Scientist: The target is a ribbon-helix-helix domain-containing protein from Alphaproteobacteria: MATARNKARNKRSLTIARHRTSVSLEQPFWDALTEIARDQGKSIAELVGEIDQERTERGDGTSLSAALRLYVLARMKDARKQQTS

The starting antibody Fv, numbered sequentially along each chain, is: VH: DVQLQESGPSLVKPSQTLSLTCSVTGDSISSGYWSWIRKFPGNRLEYMGYVSKSGRAYYNPSLKSRISITRDTSKNQYYLDLNSVTTEDTATYYCANEAGEYWGQGTLVTVSA VL: DIVLTQSPATLSVTPGNSVSLSCRASQSVNSDLHWYQQKSHESPRLLIKFASTLESGIPSRFSGSGSGTDFTLSINSVETEDFGMYFCQQINEQPRTFGGGTKLEIK

Modelled complex:
């Protein structure tokens, strides 16, 4: 746990609420977040900041990285409304 | 067709609160992010802040907590309150969605004794 | 806050000629930069989003380029309807900020 190094494999520093925050995600999640942000007319830093804020308001102890992955998952499930009626 | 329209007083006295309403038609404000921007004499634009889908707001620190942005989803309106105004707050005020696709017509507010 | 410096402040052009407007950021904003047009007594109109993506309904004579700190709005064959103010806006970090504008006017 203490030595589970983030190998900088998709680490990004973002300014959120005037603070520099370092976030590590697998590249497919960064790609999805970028697409989602652009569809909403936002920068990725703005989208991440909003998700972080909602996470903090929930108070459920979820890490920012986990919240971002769950957000992407939820968006992908909605977009994948299956099957033709 | 999303349309935004500002409403409120055009003249406010110093030290009072400037209060504006943005009425939105053609989209639900609960599904988007909605902002206020102002344009000072001399063509300087200032981003003031937004209200989010959840009703939470962001405020430009330059306004030093004088600002409040709120909404009423049942009326499909969101609001600007700017406290303790001075003549330096004289500007044309715009409501817009955060993506910048839709803007109101703007309303000139003059702060004068 | 990120400062955006637009140049020139005023650009006089004869219709039919092409122009380029500059926007420089005080730090990298990646491609998180929008361009707006504002004519007298009108609200701003989004032209280019994310540095180079043309907004739906905007004539193809408008184009945007650049990334990082240096950005350009190009207008090929300026038409009389294009005269007015042009503003850049960065959305890379809050607070969002605007440049000081370039006035495009008839020669």
């Amino acid at each position: 746990m203490a030595t589970a190094r983030n190998k900088a494999r998709n680490k990004r520093s973002l300014t959120i609420a005037r603070h520099r925050t370092s976030v590590s995600l697998e590249q497919p999640f960064w790609d999805a977040l970028t697409e989602i942000a652009r569809d909403q007319g936002k920068s990725i830093a703005e989208l991440v900041g909003e998700i972080d804020q909602e996470r903090t308001e929930r108070g459920d102890g979820t890490s920012l990285s986990a919240a971002l992955r769950l957000y992407v998952l939820a968006r992908m499930k909605d977009a994948r409304k299956q099957q033709t009626s | 067709d999303v349309q935004l329209q500002e409403s409120g007083p055009s003249l406010v006295k110093p030290s009072q609160t400037l209060s504006l309403t943005c009425s939105v038609t053609g989209d639900s404000i609960s599904s988007g992010y909605w902002s206020w921007i102002r344009k000072f004499p001399g063509n300087r634009l200032e981003y003031m802040g937004y209200v989010s889908k959840s009703g939470r707001a962001y405020y430009n620190p330059s306004l030093k907590s004088r600002i409040s942005i709120t909404r009423d989803t049942s009326k499909n309106q969101y609001y600007l309150d700017l406290n303790s105004v001075t003549t330096e707050d004289t500007a044309t005020y715009y409501c817009a969605n955060e993506a910048g696709e839709y803007w109101g017509q703007g309303t000139l507010v003059t702060v004068s004794a | 806050d990120i400062v955006l410096t637009q140049s020139p402040a005023t650009l006089s052009v004869t219709p039919g000629n092409s122009v380029s407007l500059s926007c420089r950021a005080s730090q990298s904003v990646n491609s998180d930069l929008h361009w707006y047009q504002q004519k007298s007594h009108e609200s701003p109109r989004l032209l280019i989003k994310f540095a180079s993506t043309l907004e739906s309904g905007i004539p193809s004579r408008f184009s945007g380029s650049g990334s990082g700190t240096d950005f350009t709005l190009s207008i090929n064959s300026v038409e009389t309807e294009d005269f007015g103010m042009y503003f850049c806006q960065q959305i890379n970090e809050q607070p969002r900020t605007f440049g000081g504008g370039t006035k495009l006017e008839i020669k």

Colleague: All structures and binding changes here come from a model's predictions for each variant, not from measurements.

Scientist: How would you classify the effect of VL I91S with VL R96K on binding?

Colleague: Sharply decreased, by prediction. I91 packs on target K42 and S43, while R96 hydrogen-bonds to the G41 backbone and forms a salt bridge with E46. The variant has no reliable pose, but serine offers less packing surface, and lysine may not bridge both of arginine's partners.

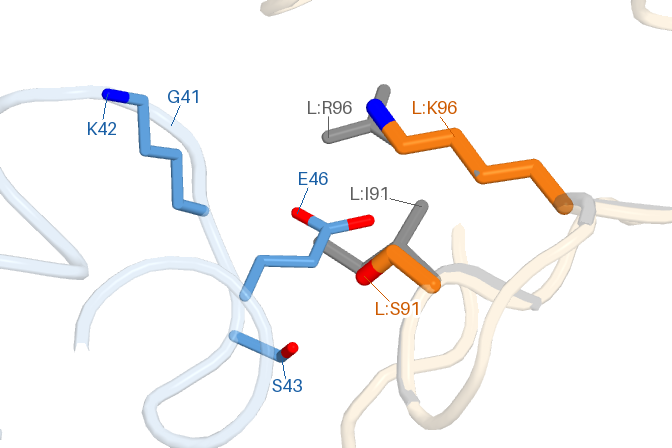
VL I91S and R96K overlaid on the earlier pose near target G41, K42, S43 and E46, with old side chains gray, new ones orange and target residues blue. Each close-up shows one of several predicted models, with close polar atoms joined by dashes; a bond that most other predictions lack is treated as absent in the text.

Scientist: Does VL F50D with VL N92Y gain or lose affinity?

Colleague: It is predicted to lose a great deal. F50 rests against target R38, G41 and K42, and N92 makes a backbone hydrogen bond with S43. The new arrangement is uncertain, though aspartate's charge may be a poor replacement for a broad ring.

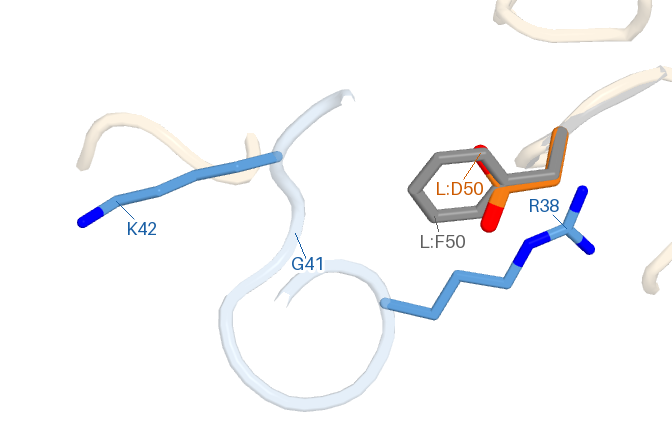
VL F50D overlaid on the earlier pose beside target R38, G41 and K42.

Scientist: Suppose we introduce VL F50I and VL P95S. Is binding predicted to drop?

Colleague: Yes, steeply, and no dependable pose emerges. Isoleucine is hydrophobic but lacks the flat face of F50. P95 only grazes target R18, but replacing it could loosen CDR-L3.

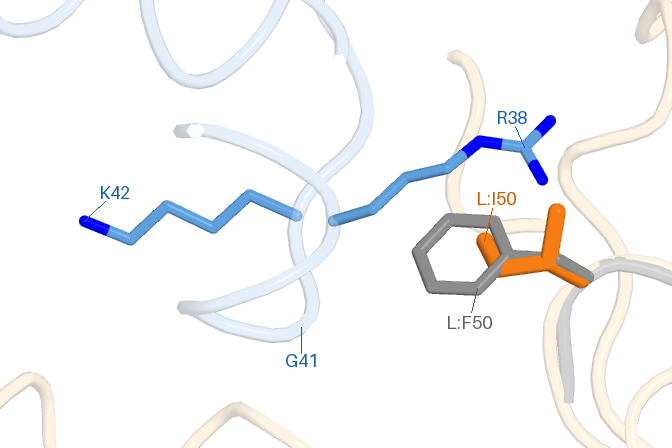
VL F50I overlaid on the earlier pose beside target R38, G41 and K42.

Scientist: What is the effect of VL S31D with VL I91Q?

Colleague: Predicted binding is greatly decreased. S31 has no stable contact to lose, so I suspect disruption of I91's packing on target K42 and S43. Without a trustworthy pose, that remains a guess.

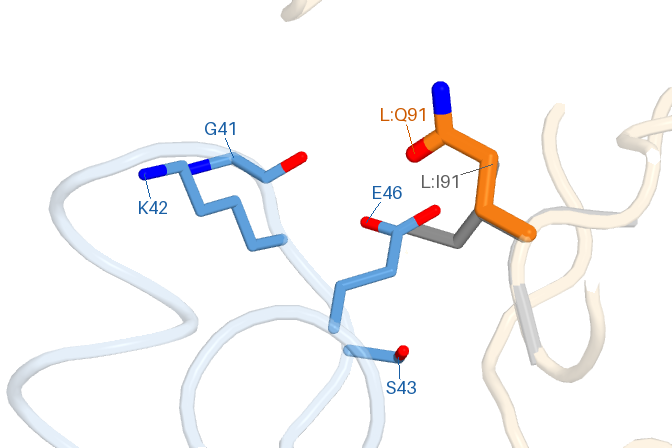
VL I91Q overlaid on the earlier pose near target K42 and S43.

Scientist: Do VH Y50R and VH R56V gain or lose affinity?

Colleague: They lose affinity in the prediction. In CDR-H2, Y50 only brushes target E50, but R56 hydrogen-bonds to Q53 and pairs with E57. The variant's placement is unclear, although valine cannot supply that salt bridge.

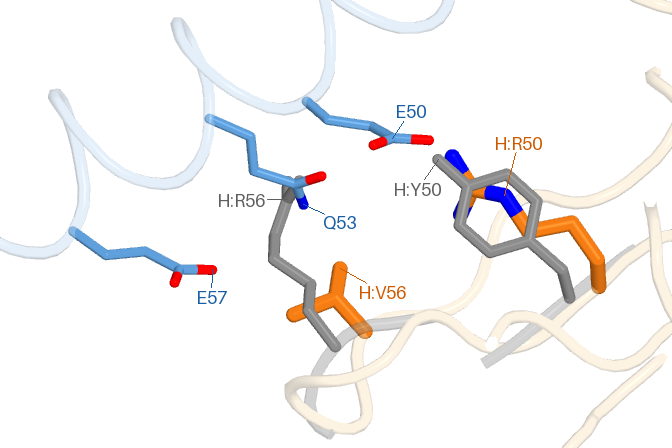
VH Y50R and R56V near target E50, Q53 and E57.

Scientist: With VH A99K and VH E101A, would predicted binding drop?

Colleague: No, it rises, making this the best design so far. In CDR-H3, A99 hardly reaches target Q40 and G41, whereas lysine packs on Q40 and hydrogen-bonds to the D39 backbone. A positive group suits the exposed carbonyls at a helix end. Position 101 makes no lasting contact either way, though losing its charge may contribute.

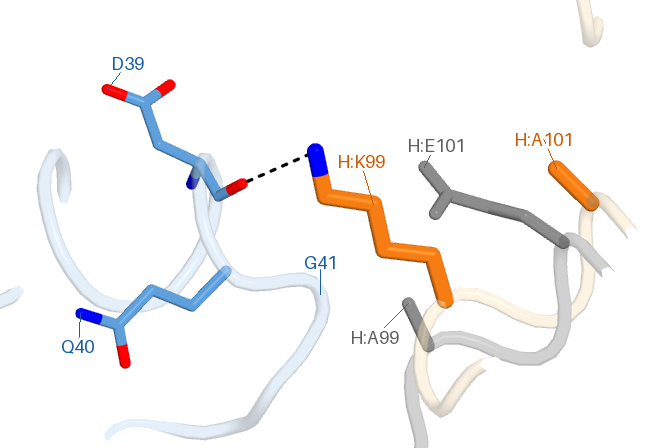
VH A99K and E101A with target D39, Q40 and G41.

Scientist: Building on that, how do you classify VH Y33E with VL R96N?

Colleague: Modelled binding is decreased. Y33 in CDR-H1 packs on target K42 and E50. Glutamate gains a salt bridge with K42 but sits near the like-charged E50. Asparagine at VL 96 hydrogen-bonds to E46, giving up the salt bridge and the bond to G41. New packing by VH Y58 apparently cannot compensate.

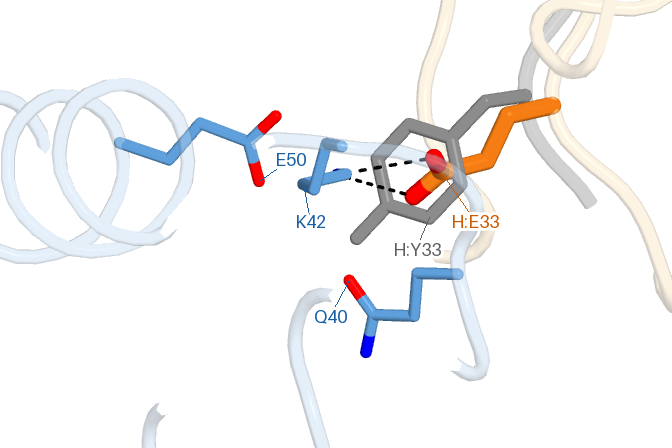
VH Y33E near target Q40, K42 and E50.

Scientist: Is affinity gained or lost with VL I91E and VL E93N?

Colleague: Much is lost, the model predicts. I91 packs on target K42 and E93 on T15, and neither replacement can be placed with confidence. Glutamate at 91 might be repelled by nearby target E46.

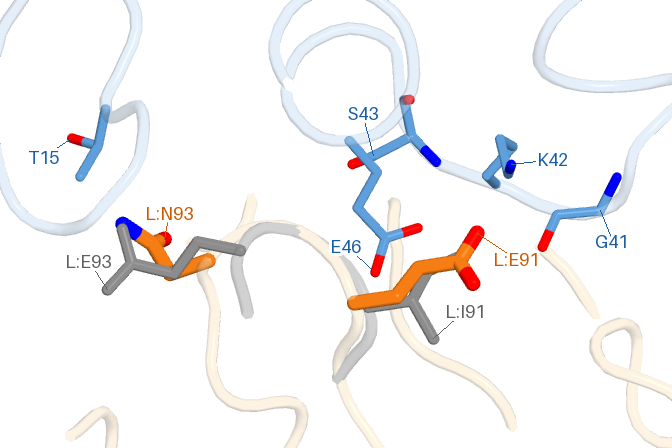
VL I91E and E93N overlaid on the earlier pose near target T15, K42, S43 and E46.

Scientist: Assume VH I29V and VH E98Y. Does predicted binding fall?

Colleague: No, it improves, and this becomes the best design so far. E98 sits near target E46, negative against negative. Tyrosine removes that repulsion, packs on K42 and E46, and hydrogen-bonds to E46. This probably outweighs the lost contacts with T15 and R18 and VL I91's backbone bond to S43. Position 29 stays out of steady contact, though its contribution isn't isolated.

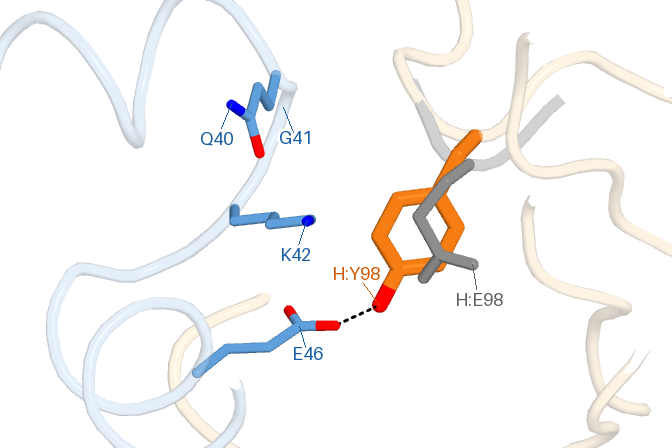
VH E98Y near target G41, K42 and E46.

Scientist: From there, what do VH Y33W and VH K99S do?

Colleague: They strongly decrease predicted binding. Tryptophan still packs on target K42 and E50 but loses tyrosine's hydrogen bonds to both. Serine gives up the D39 bond and only skims Q40 and G41. VL D32 and N92 also lose their hold on S43.

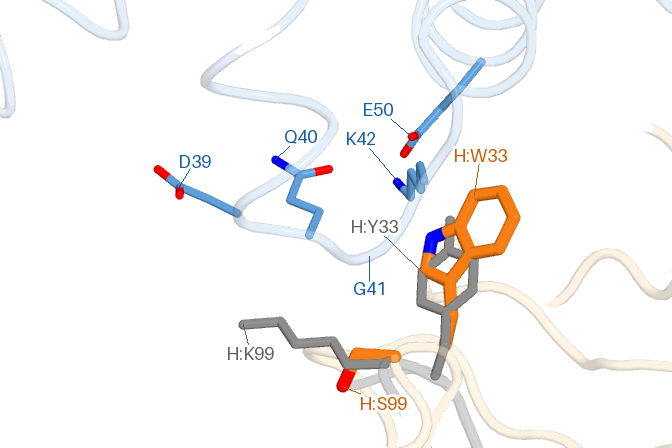
VH Y33W and K99S near target D39, Q40, K42 and E50.

Scientist: Does VH K99L with VL F50E gain or lose affinity?

Colleague: It is expected to lose heavily, with no credible pose. Leucine's side chain cannot hydrogen-bond to target D39, and glutamate removes the ring lying against R38, G41 and K42. Opposite charge alone seems insufficient there.

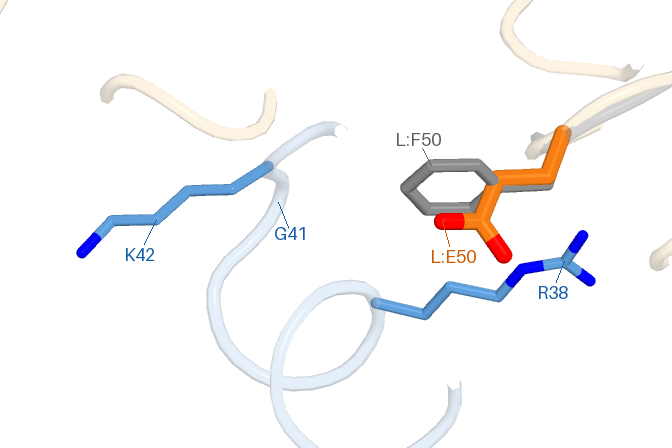
VL F50E overlaid on the earlier pose beside target R38, G41 and K42.

Scientist: If we introduce VL S31E and VL I91H, is a drop predicted?

Colleague: Yes, a large one. Position 31 only grazes target R38, before and after. Histidine keeps the K42 packing and trades packing on S43 for hydrogen bonds to its backbone. However, VH Y33 loses its hydrogen bonds and VH Y98 its packing on E46, even as VH Y50 engages E50. The ring may be shifting the whole fit.

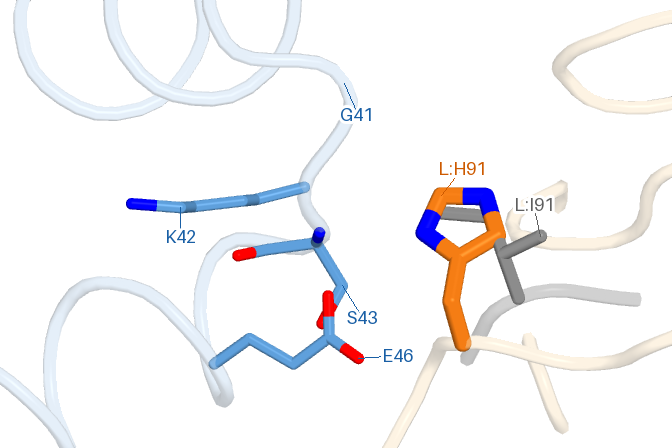
VL I91H near target K42, S43 and E46.

Scientist: How do you classify VH K99A with VL R96K?

Colleague: Computed binding is greatly decreased, and the pose is unresolved. Returning to alanine removes the side chain that reaches target D39. R96K again accompanies a steep loss, hinting that G41 and E46 need arginine's shape as well as its charge.

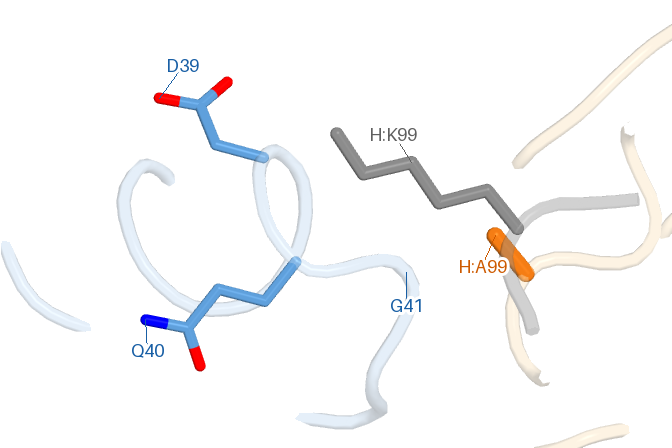
VH K99A near target D39, Q40 and G41.

Scientist: Do VL F50K and VL I91A gain or lose affinity?

Colleague: The predicted loss is large. Both original residues pack on target K42. No convincing pose remains, but alanine could leave a gap, and lysine would bring positive charge toward R38 and K42.

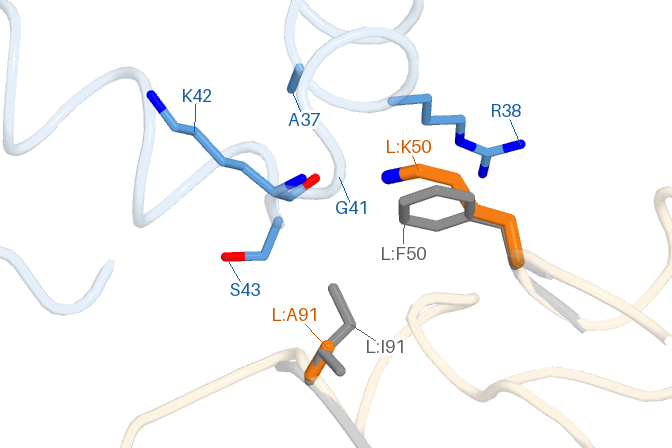
VL F50K and I91A overlaid on the earlier pose near target R38, K42 and S43.

Scientist: Suppose VH R56T and VL I91Y go in. Does modelled binding drop?

Colleague: Yes, sharply. Threonine loses the salt bridge to target E57 and makes only glancing contact. Tyrosine keeps the packing on K42 and S43 and adds a backbone bond to S43. Yet VH Y33 loses its hydrogen bonds and K42 packing while VH Y50 engages E50, echoing the shift seen with I91H.

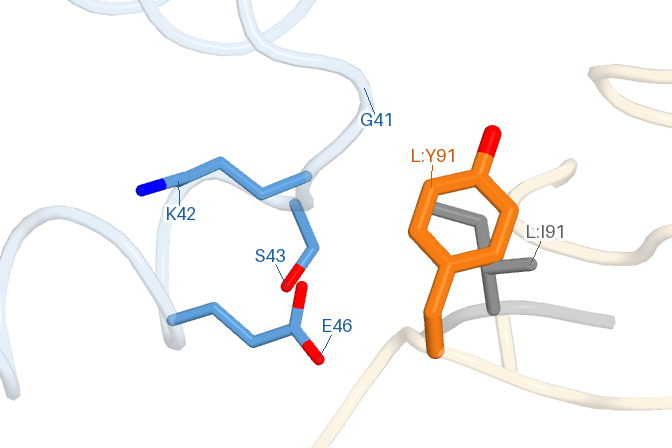
VL I91Y near target K42, S43 and E46.

Scientist: What is the effect of VH R56K with VL F50Y?

Colleague: Predicted binding is increased, so both are kept. Lysine preserves the salt bridge with target E57. Tyrosine still packs on R38 and exchanges packing on G41 and K42 for a hydrogen bond to the K42 backbone. That bond may explain the gain, though the substitutions aren't tested separately.

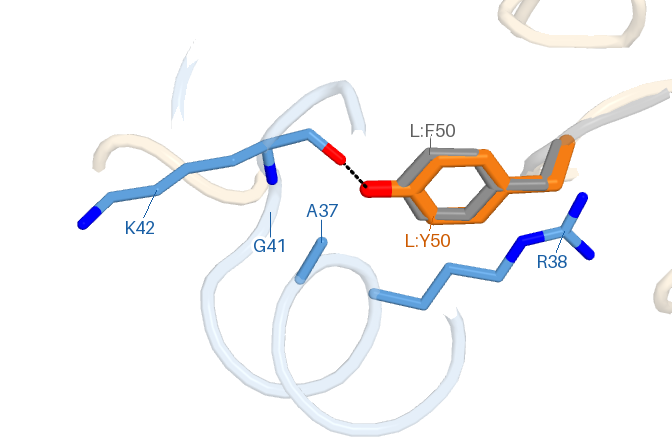
VL F50Y near target R38, G41 and K42.

Scientist: Which design is best overall?

Colleague: The one combining VH I29V, R56K, E98Y, A99K and E101A with VL F50Y. It is predicted to bind far better than the start, with moderate confidence in the interface. Its sequence is: VH: DVQLQESGPSLVKPSQTLSLTCSVTGDSVSSGYWSWIRKFPGNRLEYMGYVSKSGKAYYNPSLKSRISITRDTSKNQYYLDLNSVTTEDTATYYCANYKGAYWGQGTLVTVSA VL: DIVLTQSPATLSVTPGNSVSLSCRASQSVNSDLHWYQQKSHESPRLLIKYASTLESGIPSRFSGSGSGTDFTLSINSVETEDFGMYFCQQINEQPRTFGGGTKLEIK

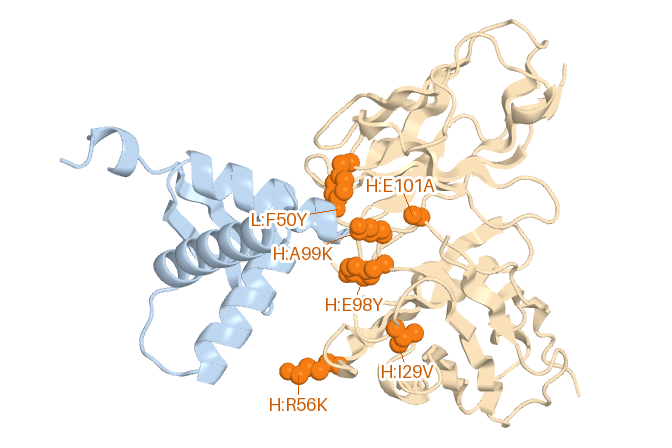
The final complex, with the target pale blue, the binder pale orange and side chains that differ from the start as orange spheres.

Scientist: So what does this target want from a binder?

Colleague: The predictions favor enclosing its G41 to S43 loop and engaging the neighboring helices. Tyrosines at VH 33, VH 98 and VL 50 combine packing with hydrogen bonds around R38, K42, E46 and E50. VL I91 supplies compact hydrophobic packing, while VL D32 and N92 hold S43. Long, positive side chains suit the rest: VL R96 for G41 and E46, VH K99 for the D39 backbone, and lysine or arginine at VH 56 for E57.

They disfavor acidic residues beside target E46 or E50, losing the ring at VL 50, shortening those positive side chains, and small, polar or aromatic replacements at VL 91. Since every step pairs substitutions, these preferences are inferences, and actual binding remains unknown.